Designing a minibinder against a Flavobacterium transport-associated protein

The surface this binder covers on its target, a transport-associated protein from Flavobacterium, consists of one face of a helix, a neighbouring strand and nearby loops. It mixes hydrophobic side chains with glutamines, charged groups and exposed backbone.

Target sequence: MKIKSILLGTGLAFSLLACSAKDADIEKEINAKLNDTPGIHVTVHEGVATIVGTCDDDAFKKNIESSVKSVKGVKTVINNCQIPEPNVEPAAAAVIINSDADLDKSVHKIVDAYDGVSATVVGGVITLSGEIKRDKLQPLMQSLQELKPKKVDNKLTIK

Starting binder: SKEELRRMVEENAEEFRRRFEPQLSPENRERLKRLLRRHMSEFMRMLDEKPDELSPEDDQRLINMFADNQNEQYAFIYAL

All structures and binding effects here are a computer model's best guesses, not measurements.

The binder has 80 residues, so every residue numbered above 100 is the target's. Binder helix 1 faces the target helix from Arg134 to Glu146, while helix 3 covers Leu137 and Met141 and reaches the strand at Val152. Each mutant is made from the parent, the best design so far.

How is E15D/Y74F expected to bind relative to the parent? In helix 1, Glu15 grazes Gln142, and in helix 3, Tyr74 rests against Gln145.

Result: Likely much impaired. Asp15 has no stable contact, while Phe74 still meets Gln145. The shorter acid or the missing hydroxyl could be responsible, but the contacts do not explain so large a loss.

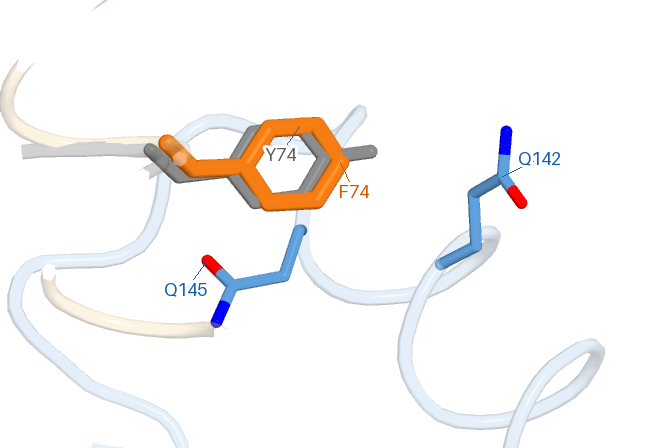
Y74F near Gln142 and Gln145, with the old side chain gray, the new one orange and target residues blue. Throughout, dashed lines are the polar contacts of just the one model drawn; the text follows the consensus of the predictions, so the two can differ.

Is F66W likely to make the binder stickier? Phe66, in helix 3, lies against Gln138.

Result: Yes, likely stickier, and this mutant becomes the parent. Trp66 keeps Gln138 and also reaches Leu137 and Met141. Its larger ring probably buries more hydrophobic surface, outweighing the lost contacts of Leu5 with Arg134 and Ile63 with Ile158.

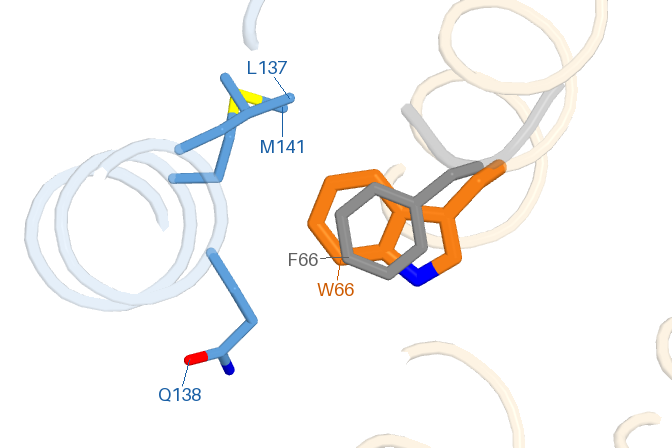
F66W with target Leu137, Gln138 and Met141.

Does Q60H/A67I help or harm binding? In helix 3, Gln60 hydrogen-bonds to the Leu156 backbone, and Ala67 brushes Met141 and Asn154.

Result: Neither, really, by prediction, so the parent stays. His60 loses the backbone bond, Ile67 fits against Met141 and Asn154, and Asn64 gains a hydrogen bond to Asn154. The gains and the loss may cancel.

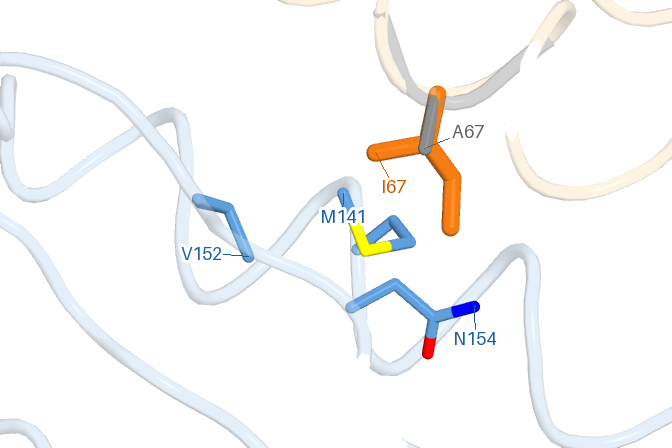
A67I with target Met141, Val152 and Asn154, the old binder overlaid on the new pose.

What is the expected effect of R19T? Arg19, in helix 1, forms a salt bridge with Glu146.

Result: Likely comparable to the parent, which is retained. Thr19 makes no lasting contact, suggesting that the bridge adds little, as is common for charge pairs exposed to water.

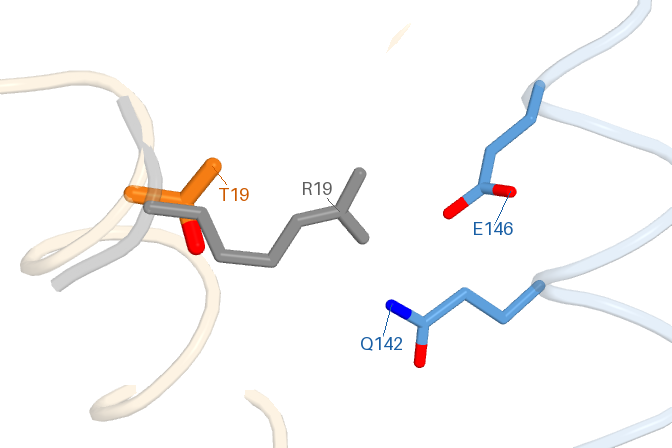
R19T with target Gln142 and Glu146.

Is N71D/Y78V likely to tighten binding? In helix 3, Asn71 hydrogen-bonds to Gln145 and the Val152 backbone while lying against Lys151 and Val152. Tyr78 bonds to the Gln145 backbone and leans on Lys148.

Result: No, likely far less sticky. The mutant cannot be placed reliably on the target, so its contacts are unknown. Aspartate lacks asparagine's hydrogen-bond donor and valine lacks tyrosine's reach and hydroxyl, and either could matter.

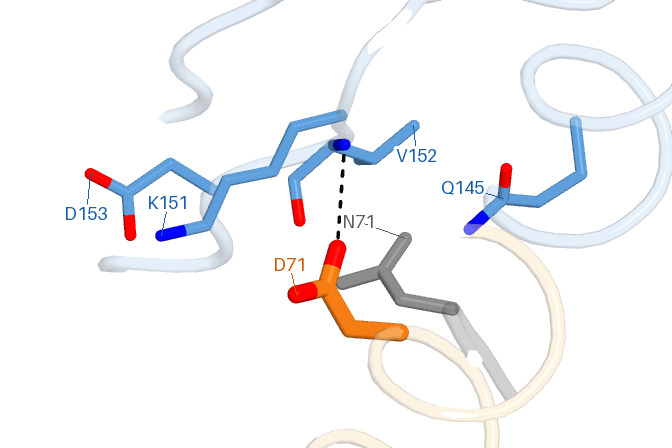
N71D with target Gln145, Lys151, Val152 and Asp153.

Does E4Q/Y74S help or harm? Glu4, in helix 1, forms a salt bridge with Arg134, and Tyr74 sits against Gln145.

Result: It is predicted to harm binding greatly. The binder shifts and Gln4 loses hold of Arg134, though Ser74 still meets Gln145. The cost may come from the lost charge, the lost ring or both.

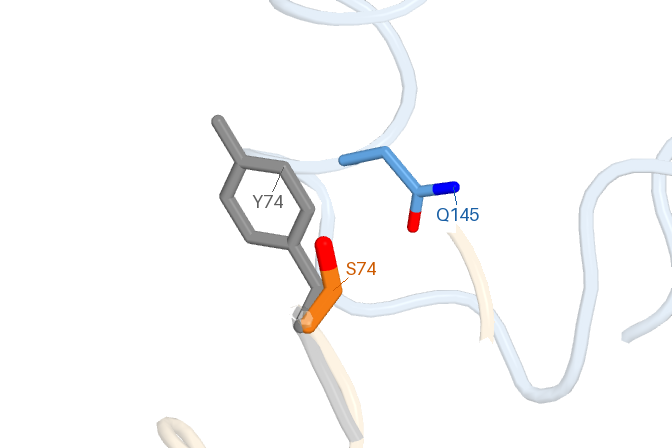
Y74S with target Gln145, the old binder overlaid on the new pose.

How should N71V compare with the parent? This replacement removes the amide that bonds to Gln145 and the Val152 backbone.

Result: Binding is likely much impaired. Val71 still touches Lys151 and Val152, but both hydrogen bonds vanish and the binder shifts. Together with the earlier aspartate mutant, this suggests that the site needs the amide's hydrogen bonding.

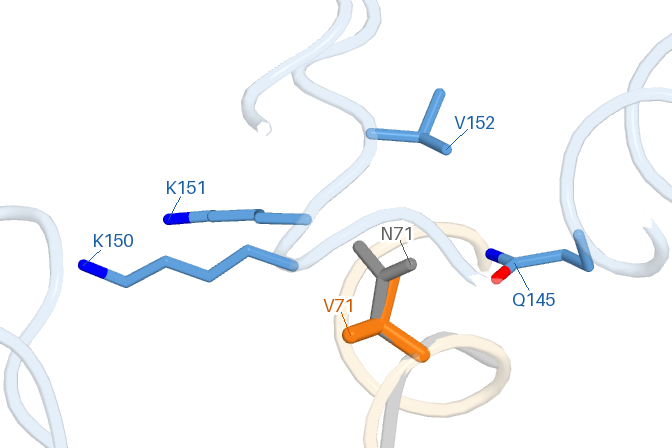
N71V with target Gln145, Lys151 and Val152, the old binder overlaid on the new pose.

Is E4T/W66L likely to be stickier? Glu4 pairs with Arg134, and Trp66 covers Leu137, Gln138 and Met141.

Result: No, likely less sticky. Thr4 only skims Arg134, and Leu66 has no stable contact. Either loss could contribute.

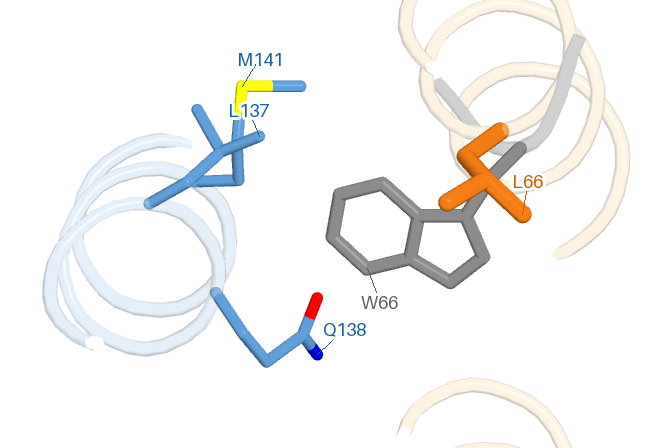
W66L with target Leu137, Gln138 and Met141.

Does W66L alone help or harm? It replaces the same ring over Leu137, Gln138 and Met141 but leaves Glu4 in place.

Result: It harms predicted binding greatly. The binder shifts, and Leu66 again fails to engage, probably because it is too short to span the patch. The contacts do not explain why the double mutant suffers less.

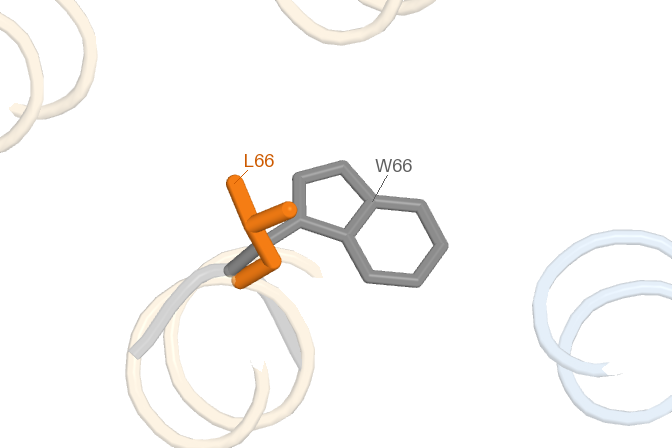
W66L, the old binder overlaid on the new pose, with no target residue close enough to draw.

What outcome is expected for N12T/Q70F? Asn12, in helix 1, touches Gln138, and Gln70, in helix 3, touches Met141.

Result: Likely comparable, and the parent stays. Thr12 keeps Gln138, while Phe70 spreads over Met141, Gln142 and Gln145. The binder shifts, parting Ile63 from Leu137 and Asn71 from Lys151, which may offset the gains.

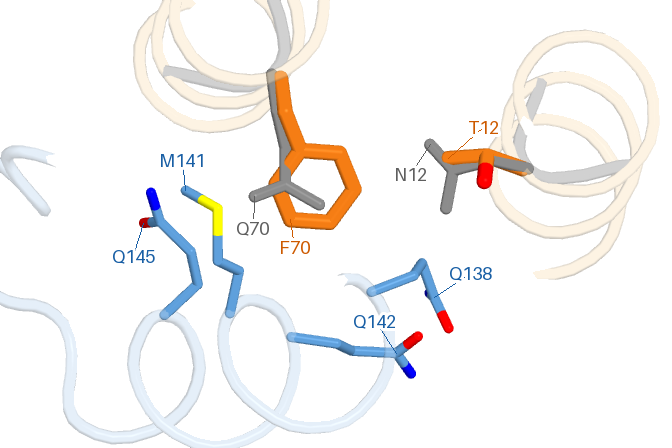
N12T/Q70F with target Gln138, Met141, Gln142 and Gln145, the old binder overlaid on the new pose.

Is N12S/F16I likely to make the binder stickier? Asn12 lies against Gln138, while Phe16, also in helix 1, has no consistent target contact.

Result: Yes, likely stickier, and both replacements join the parent. Ser12 hydrogen-bonds to Gln138, Ile16 stays off the target, and Glu15 settles against Gln142. The new bond may help, or Ile16 may adjust how the helices fit together.

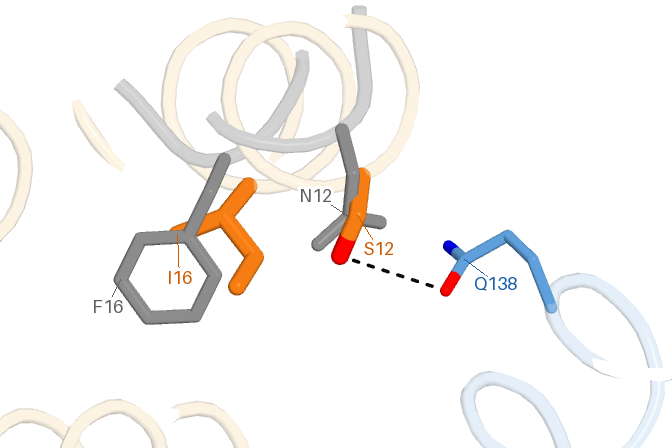
N12S/F16I with target Gln138.

Does Q70L/Y78D help or harm? Gln70 now hydrogen-bonds to Gln138 and touches Gln145, while Tyr78 holds the Gln145 backbone and rests on Lys148.

Result: It is predicted to harm binding. Leu70 meets Met141 and Gln145, Asp78 loses the backbone bond and scarcely reaches Lys148, and Ser12 loses its bond to Gln138. Aspartate may be too short to stand in for tyrosine, even with a lysine nearby.

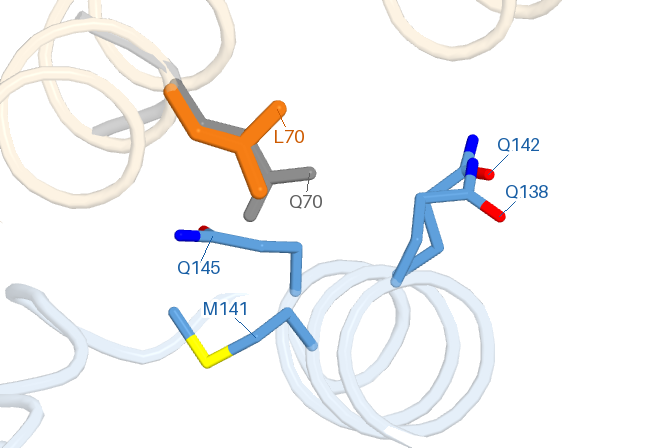
Q70L with target Gln138, Met141, Gln142 and Gln145.

How is E15V/Q70L expected to fare? Glu15 lies against Gln142 and hydrogen-bonds to it, and Gln70 engages Gln138 and Gln145.

Result: Binding is likely improved, and this mutant becomes the parent. In a shifted pose, Val15 meets Gln142 and Leu70 covers Met141, Gln142 and Gln145. Ser12 switches its bonding to Gln142, and Met8 reaches Gln138. Nonpolar side chains plausibly suit the methionine and the glutamines' carbon stems, though neither replacement is tested alone. Leu70 is evidently tolerable, which casts suspicion on Asp78 in the previous mutant.

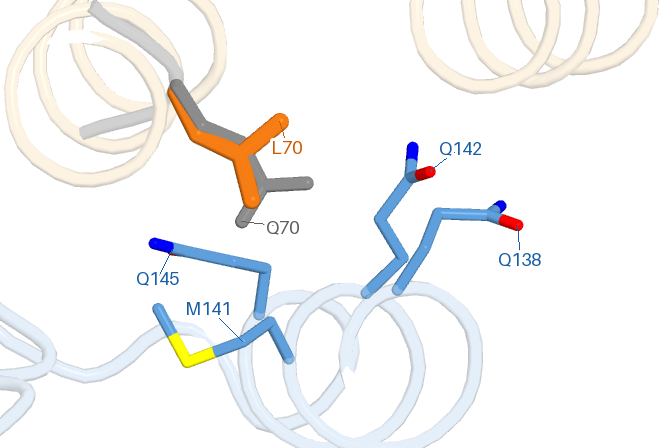
Q70L amid target Gln138, Met141, Gln142 and Gln145.

Is E11L/N64T likely to add stickiness? Glu11, in helix 1, grazes Gln138, and Asn64, in helix 3, grazes Asn154.

Result: No, likely unchanged, and neither replacement is kept. The binder shifts and Thr64 has no stable contact. Leu11 settles on Gln138 as Met8 leaves it, perhaps an even trade.

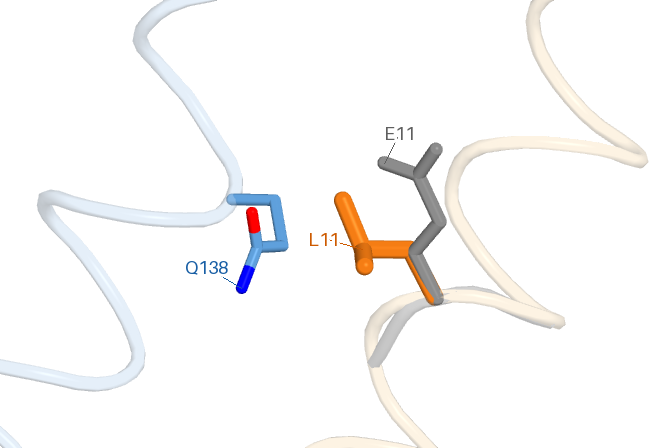
E11L with target Gln138, the old binder overlaid on the new pose.

Does E11T help or harm? Glu11 makes only glancing contact with Gln138.

Result: Neither, really, in the prediction, so the parent stands. Thr11 is just as peripheral, and Ser12 loses a hydrogen bond to Gln142. Position 11 appears tolerant.

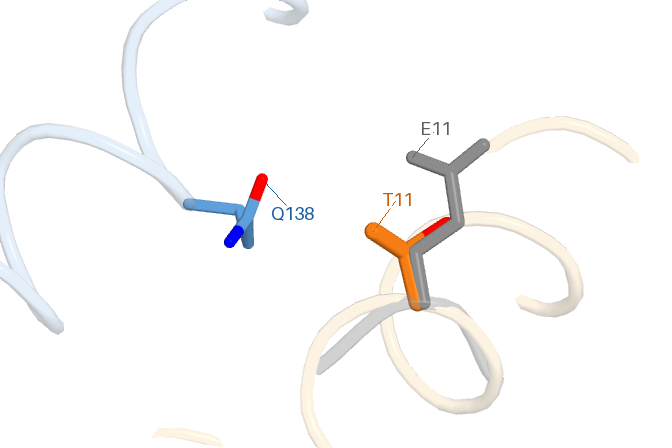
E11T with target Gln138, the old binder overlaid on the new pose.

What is expected of M8S/Y78D? Met8, in helix 1, lies on Gln138, and Tyr78 engages Lys148 and the Gln145 backbone.

Result: Binding is likely much impaired. Ser8 and Asp78 hardly reach Gln138 and Lys148, respectively, and the bond to the Gln145 backbone disappears, as does one from Ser12 to Gln142. Both Asp78 mutants fare poorly, implicating the loss of tyrosine, although Ser8 may add to the damage.

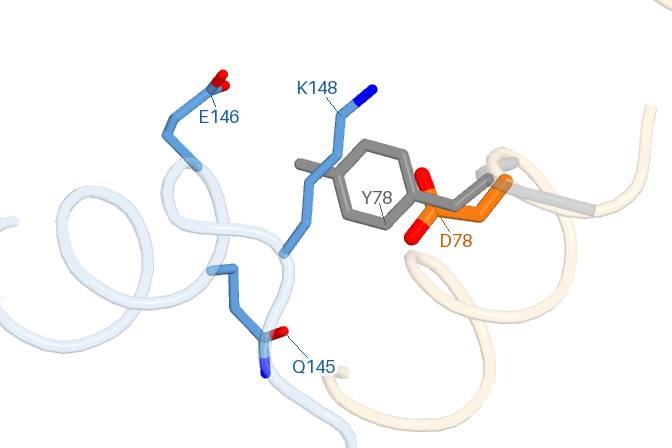
Y78D with target Gln145, Glu146 and Lys148.

Is Y74I likely to make the binder stickier? In this parent, Tyr74 hydrogen-bonds to Gln142 as well as resting on Gln145.

Result: No, likely far less sticky. Ile74 still touches Gln145, but the hydrogen bond goes and Leu70 parts from Gln142. The phenylalanine and serine mutants also keep Gln145 yet fare badly, so ring and hydroxyl may both matter, though each of those carries a second replacement.

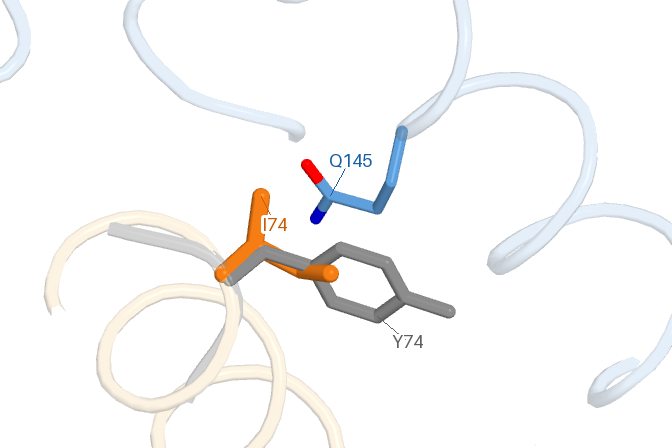
Y74I with target Gln145, the old binder overlaid on the new pose.

The best design is N12S/E15V/F16I/F66W/Q70L. It is predicted to bind far better than the starting binder, with a confidently modelled interface.

Final sequence: SKEELRRMVEESAEVIRRRFEPQLSPENRERLKRLLRRHMSEFMRMLDEKPDELSPEDDQRLINMWADNLNEQYAFIYAL

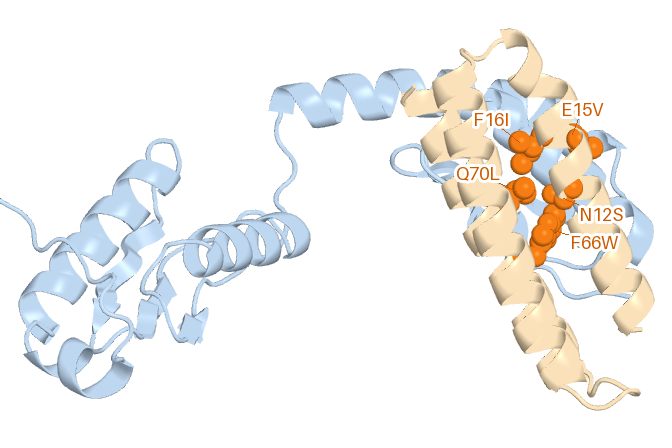
The final complex, with the target pale blue, the binder pale orange and side chains that differ from the start as orange spheres.

The predictions favor a binder whose helix 3 combines hydrophobic cover with well-placed hydrogen bonds. That means tryptophan at 66 over target Leu137 and Met141, asparagine at 71 bonding to Gln145 and the Val152 backbone, and tyrosine at 74 beside Gln142 and Gln145. On the evidence of paired replacements, they also favor tyrosine at 78 reaching the Gln145 backbone, serine at 12 with isoleucine at 16, and nonpolar valine at 15 with leucine at 70.

Binder Glu4 and Asp59 pair with target Arg134, and Ile63 covers Leu137 and Ile158, but their individual worth is untested. Positions 11 and 19 appear forgiving. The changes to avoid, by these predictions, are shrinking the aromatic side chains at 66, 74 and 78 and giving up the amide at 71.